Binder edits against the putative N-acetyltransferase YafP

The target is YafP, a putative N-acetyltransferase from Gammaproteobacteria.

Target sequence: MIIIRQFQSGEEAVLRKLMFDTIRSVNIQHYSNSQVNAWAHSDVVDKSWQDRLRSNQPLVAVLNGKIVGFADIQADGLIDHFFCHAEHQGQGIGKALMLALLEHSKITNTTRLFSHVSKTAKPFFEYFGFQVIKEQQVKVRGEVLTNYLMEKSMPAC

Starting minibinder: NDRAEVIIILLQMADSTMMSILRRRRRRRRRGGRGRGREEERDARDYAYLPRIYKRIIELLKQQ

Every structure and every effect on binding described here is a computed prediction, and none has been measured.

1. The edit R56L falls in the binder's second helix, where R56 forms a salt bridge with the target's E103 and lies near the like charge of the target's K106. The mutant underperforms the parent sequence in silico and is set aside. It has no reliable modelled placement on the target, so the contacts of L56 are unknown. Leucine removes any repulsion from K106 but cannot pair with E103, and the result suggests that the pairing is worth more than the repulsion costs.

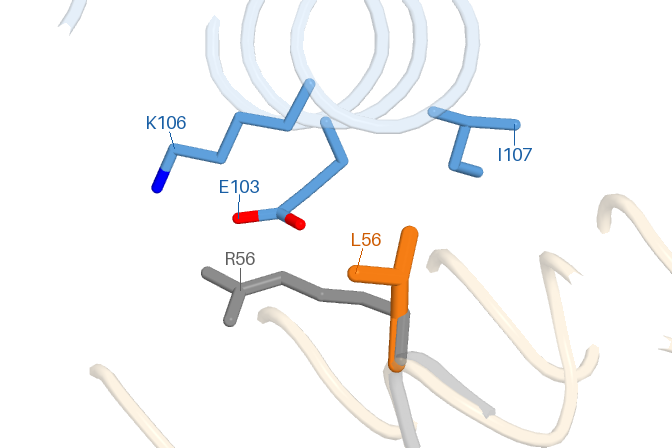
The R56L mutant is overlaid on the parent's pose near target E103, K106 and I107, with the old side chain in gray, the new one in orange and target residues in blue. Each close-up shows one of several predicted models, with close polar atoms joined by dashes; the text counts only contacts that most of the models share.

2. D2P, Q12E and R23Q together alter the first helix. Binder D2 makes a salt bridge with target K95, while R23 only grazes target Q8. Binder Q12 hydrogen-bonds to the backbone of target I2 and I4 and rests against I3. Computed binding goes down sharply, and the parent sequence stays. The way this mutant would dock is uncertain. Proline gives up the charge at position 2, and glutamate lacks the amide NH₂ with which glutamine can donate hydrogen bonds to backbone carbonyls. Either loss could matter, as could the edit at 23, and their effects cannot be separated.

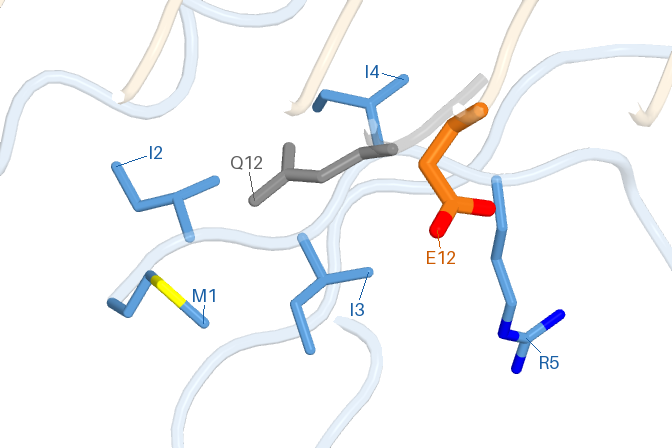
Q12E is shown with target residues M1, I2, I3, I4 and R5.

3. This mutant combines E5Q in the first helix with Y49S and R52V in the second. In the parent sequence, E5 pairs with the charge of target K95, Y49 lies against target H104 and I107, and R52 also leans on I107. The combination is expected to hurt binding and is not kept. No trustworthy complex emerges for it. A neutral glutamine cannot make the salt bridge, and serine and valine offer much less surface to the target helix that carries I107. These are plausible costs, though none can be assigned the loss alone.

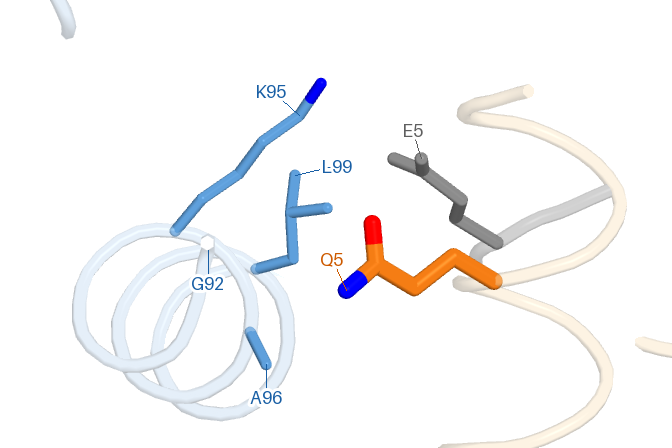
E5Q is shown with target residues G92, K95, A96 and L99.

4. R52L changes only the second-helix arginine that leans on target I107. Predicted affinity increases, and the mutant becomes the parent sequence. L52 meets the same isoleucine, so the partner is unchanged while the chemistry of the contact differs. Arginine can offer the carbon stretch of its side chain to a hydrophobic neighbor, but it brings a charged tip that needs water or a polar partner. Leucine is wholly nonpolar and sits comfortably in a helix, which probably makes it the better match for I107.

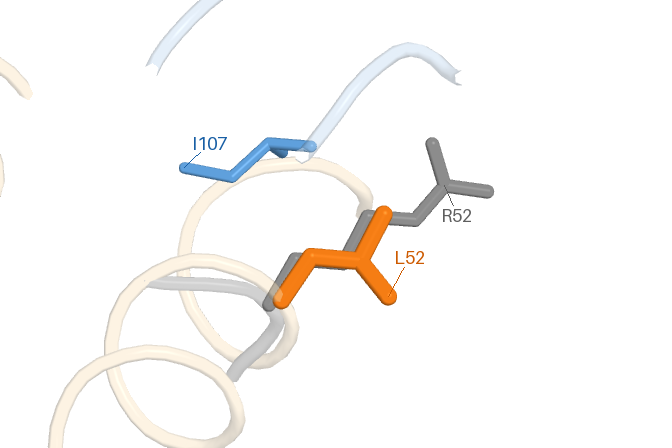
R52L is shown beside target I107.

5. R56S puts a small polar residue in place of the binder arginine that pairs with target E103 and sits close to K106. The mutant scores far below the parent sequence, which is retained. Its position on the target cannot be predicted with any assurance. Serine can form hydrogen bonds, but it is neutral and much shorter than arginine. As with leucine at this position, the missing salt bridge is a likely cause, and polarity alone appears to be no substitute for it.

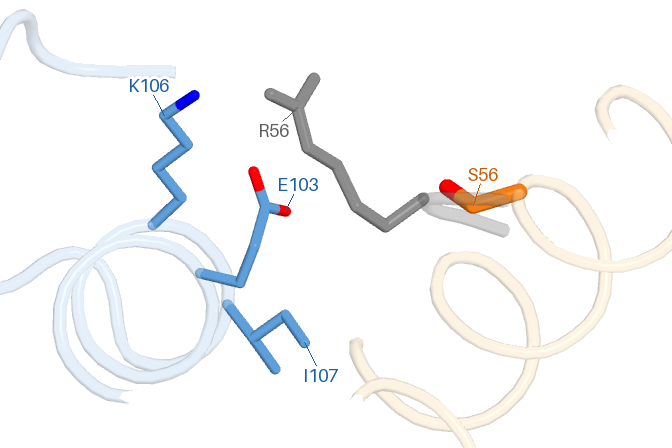
R56S is shown with target residues E103, K106 and I107.

6. The edit S16K lies in the first helix, where the binder's serine nestles against target R5 and hydrogen-bonds to the backbone of Q6. Predicted affinity decreases steeply, and the edit is dropped. The model settles on no dependable arrangement of the two chains. A serine that reaches the backbone of a target strand implies a close approach, with little room for a long side chain. Lysine also removes the hydroxyl and brings a positive charge toward R5, so crowding, a lost hydrogen bond and repulsion may all contribute.

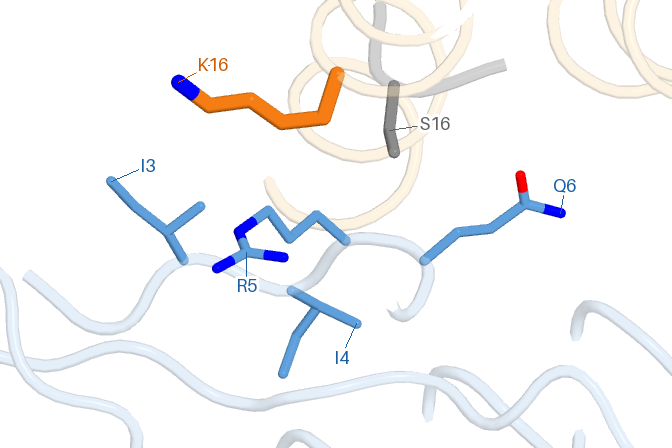
S16K is shown with target residues I3, I4, R5 and Q6.

7. Q12V and M13S in the first helix are joined by R42Y in the second. Binder Q12 hydrogen-bonds to the main chain of target I2 and I4 and contacts I3. M13 now rests on target A100, and R42 has only a glancing contact with target R54. In silico, the mutant underperforms by a wide margin, leaving the parent sequence in place. Its binding geometry is unresolved. Valine cannot make the side-chain hydrogen bonds of glutamine, and serine would leave much of methionine's space empty. Both mutants that replace Q12 fare badly, which is suggestive, but each carries other edits.

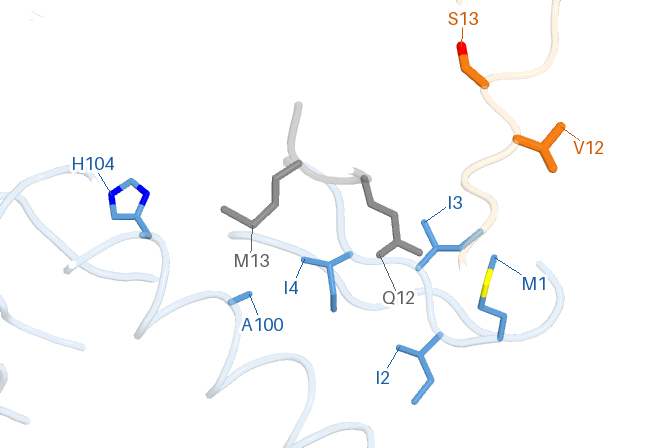
Q12V and M13S are overlaid on the parent's pose, with target M1, I2, I3, I4, A100 and H104.

8. R56Y introduces an aromatic ring where the binder's arginine bridges to target E103, next to the positive K106. The edit is expected to hurt binding severely and is discarded. Again there is no credible bound structure to inspect. Tyrosine is large and can donate a hydrogen bond, yet it carries no positive charge. With a hydrophobic, a small polar and an aromatic replacement all scoring below arginine, the simplest inference is that this site depends on the charge pair with E103.

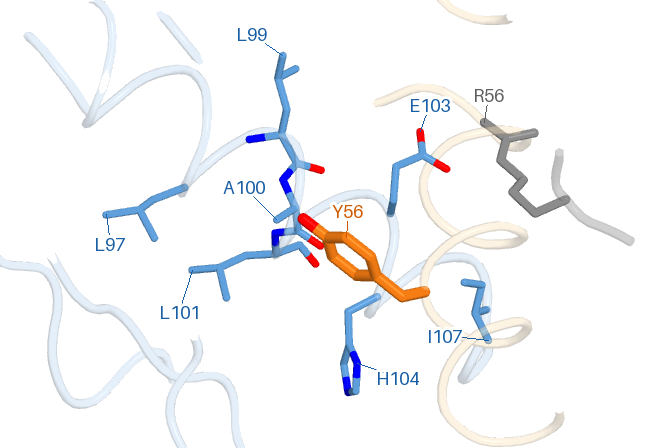
The R56Y mutant is overlaid on the parent's pose among target L97, L99, A100, L101, E103, H104 and I107.

9. L10D, L52I and R56K are made together. Binder L10, in the first helix, lies against target E103. In the second helix, L52 contacts target I107, and R56 forms its salt bridge with E103 near K106. The result is a large fall in computed binding, so none of the edits carries forward. The complex is too uncertain to give new contacts. Aspartate would place a negative charge beside E103, and the β-branched isoleucine suits a helix less well than leucine. Lysine keeps the positive charge with a shorter reach, but this mixed mutant cannot show whether it could stand in for arginine.

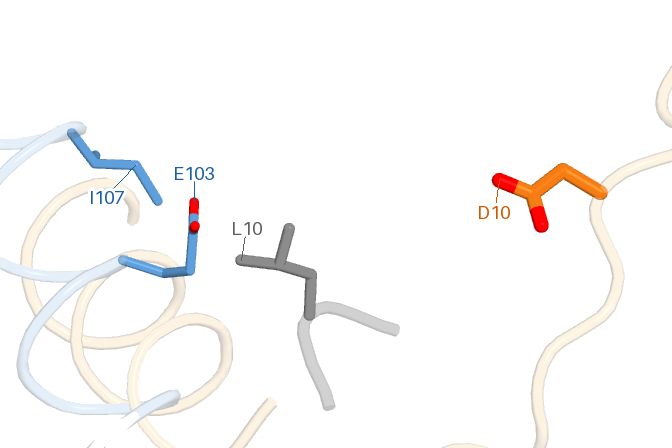
L10D is overlaid on the parent's pose beside target E103 and I107.

10. R23V replaces a first-helix arginine that only brushes Q8, in a loop of the target. The mutant scores well below the parent sequence and is rejected, with no convincing docked structure. So faint a contact does not explain so large a loss. Arginine may help through helix stability or longer-range electrostatics, but this is conjecture. The earlier mutant containing R23Q also does poorly, although its other edits prevent a clean comparison.

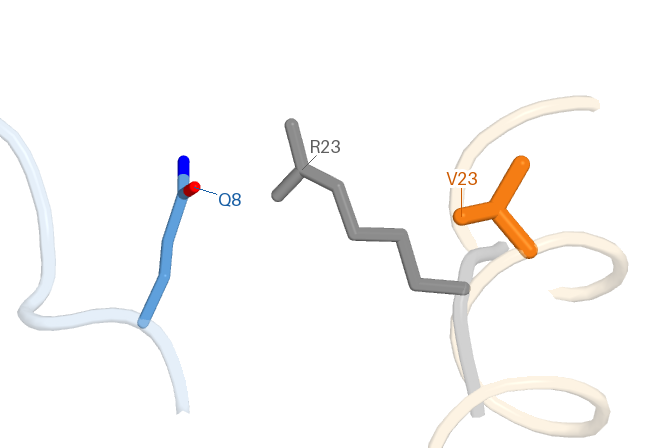
The R23V mutant is overlaid on the parent's pose near target Q8.

11. T17V exchanges a hydroxyl for a methyl group in the first helix, where the binder's threonine hydrogen-bonds to target Q6. Computed binding goes up, and V17 joins L52 in the parent sequence. The valine makes only slight contact with Q6, and the hydrogen bond is gone. The contacts therefore do not account for the gain. One possibility is that the bond adds little, since both partners must give up bonds to water to form it, while valine keeps nearly the same shape and is easier to shield from solvent.

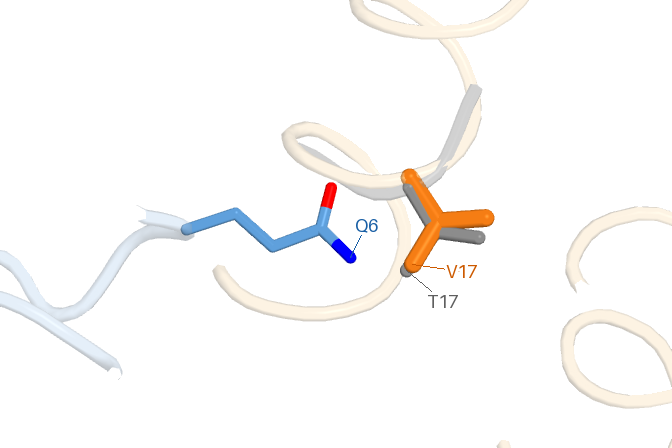
T17V is shown beside target Q6.

12. The edit E41A removes a negative charge from the second helix, at a residue with no persistent contact with the target. Predicted affinity is essentially unchanged, and the parent sequence keeps E41. The alanine likewise finds no lasting partner. The position seems to lie outside the binding surface, where trading one helix-friendly residue for another has little consequence.

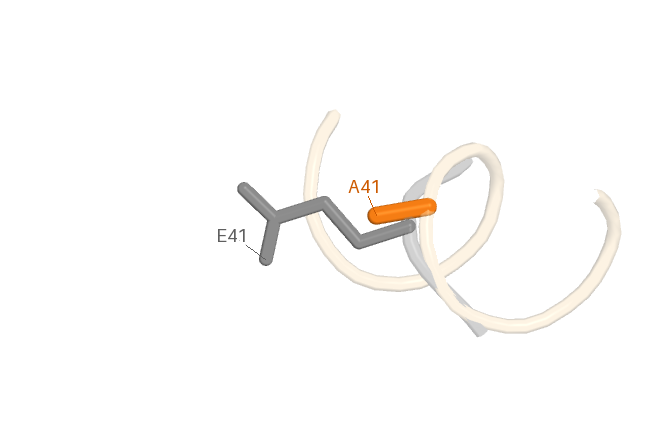
E41A is shown with no target residue close enough to be drawn.

13. R42Q neutralizes a second-helix arginine that lightly touches target R54. The mutant scores about level with the parent sequence and is not adopted. Q42 instead skims target Q57. Removing a positive charge from the neighborhood of another might be thought useful, but both contacts are marginal. Any repulsion at this edge of the interface is probably weak and screened by water.

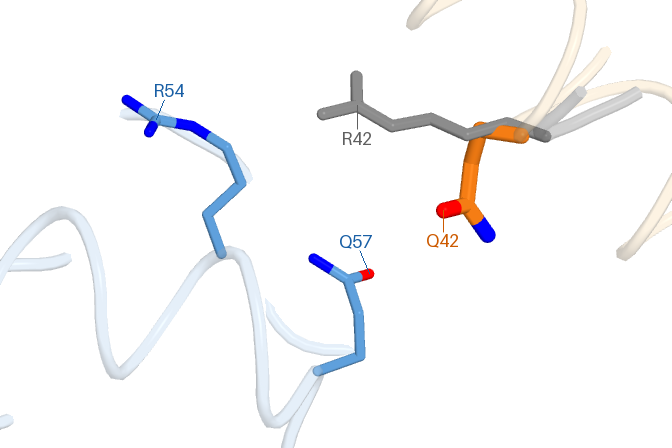
R42Q is shown with target residues R54 and Q57.

14. Y49R replaces the second-helix tyrosine, which in the current parent sequence hydrogen-bonds to target H104 and lies against both H104 and I107. The mutant underperforms badly in silico, so tyrosine stays. R49 makes only glancing contacts with target H104, I107 and T108. Elsewhere, binder R42 comes to rest on target Q57, while binder R56 loses a contact that it has with I107 in the parent. The tyrosine likely supplies both a broad, rigid surface and a well-placed hydroxyl, and a flexible, charged chain reproduces neither. The loss in the earlier mutant containing Y49S is consistent with this reading.

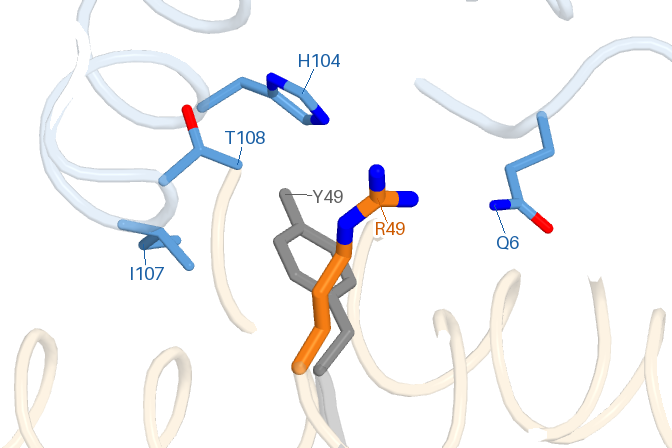
Y49R is shown with target residues Q6, H104, I107 and T108.

15. This mutant carries M18R in the first helix and E39D and I53L in the second. Binder M18 and E39 have no stable contact with the target, whereas I53 sits against target I107. Together the edits are expected to help binding, and all three enter the parent sequence. R18 and D39 remain without steady partners, L53 keeps the contact with I107, and binder D2 gains one with target L99. Leucine may fit I107 better or stabilize the helix, and arginine may suit an exposed position better than methionine. No mutant isolates these edits, so the gain belongs to the set.

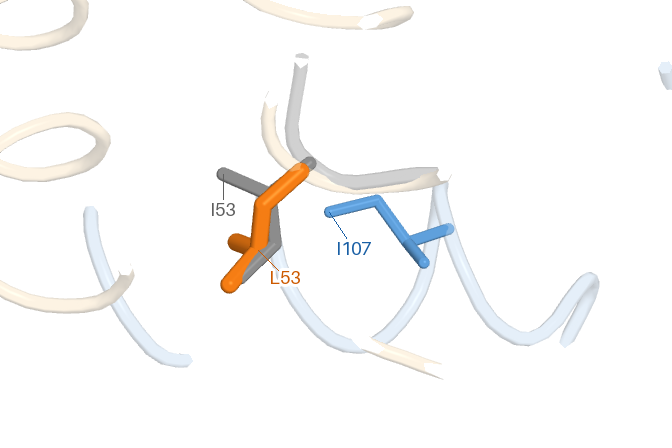
I53L is shown beside target I107.

16. M19Q substitutes a polar side chain of similar length for a first-helix methionine that makes no sustained contact with the target. Computed binding holds about steady, and the parent sequence retains M19. Q19 does not engage the target either. As at position 41, the side chain appears to have little bearing on recognition.

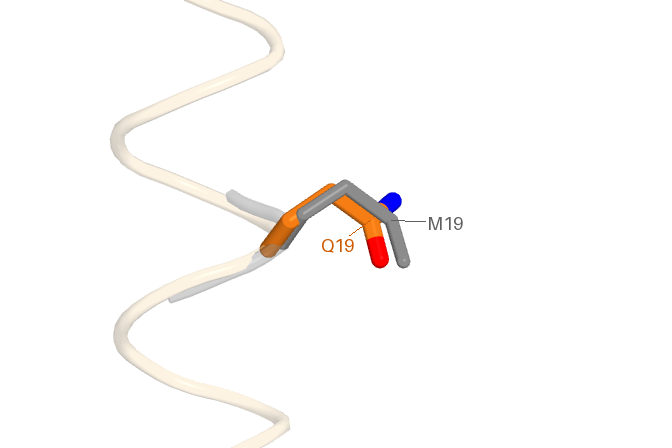
M19Q is shown with no target residue near enough to be drawn.

The best design overall is the mutant from paragraph 15, which differs from the start by T17V, M18R, E39D, R52L and I53L. It scores far above the starting minibinder, and its interface is predicted with confidence.

Final sequence: NDRAEVIIILLQMADSVRMSILRRRRRRRRRGGRGRGRDEERDARDYAYLPLLYKRIIELLKQQ

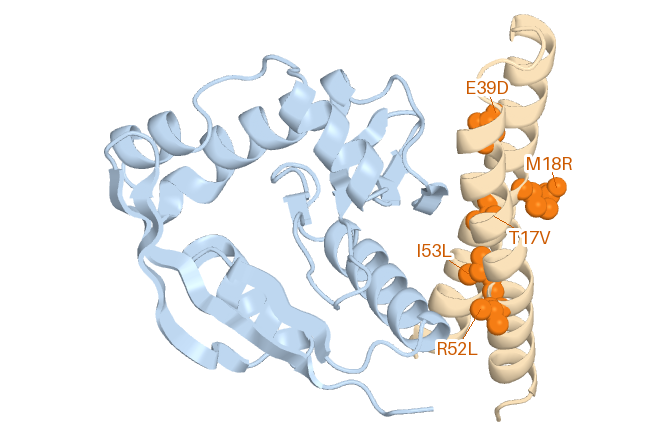
The whole final complex is shown with the target in pale blue, the binder in pale orange and the side chains that differ from the start as orange spheres.

The predictions favor a binder that covers the target helix from K95 to I107 while also gripping the strand near the target's N-terminus. On the binder's first helix, acidic D2 and E5 pair with target K95. Nonpolar V6, I9, L10 and M13 cover a surface formed by target I4, A96, L99, A100 and E103. Along the strand, the amide of binder Q12 and the small hydroxyl side chain of S16 hydrogen-bond to the target backbone, and S20 bonds to target Q6. Of these positions only 16 is tested alone, so the others rest mainly on modelled contacts. Nearby, valine is preferred to threonine at 17. Arginine is preferred to valine at 23, where it contacts target Q8 in the final model.

On the second helix, the predictions favor nonpolar side chains around target I107, with leucine at 52 and, less certainly, at 53. They also favor tyrosine at 49 to engage target H104 and arginine at 56 to pair with target E103. They disfavor a neutral residue at 56, a long positive side chain at 16 or 49 and, more tentatively, an acid at 10 or the loss of glutamine at 12. The edits tried singly at 19, 41 and 42 make little computed difference. Like charges need not always be removed, since the best design keeps R38 and R42 near target R54, and R56 near target K106.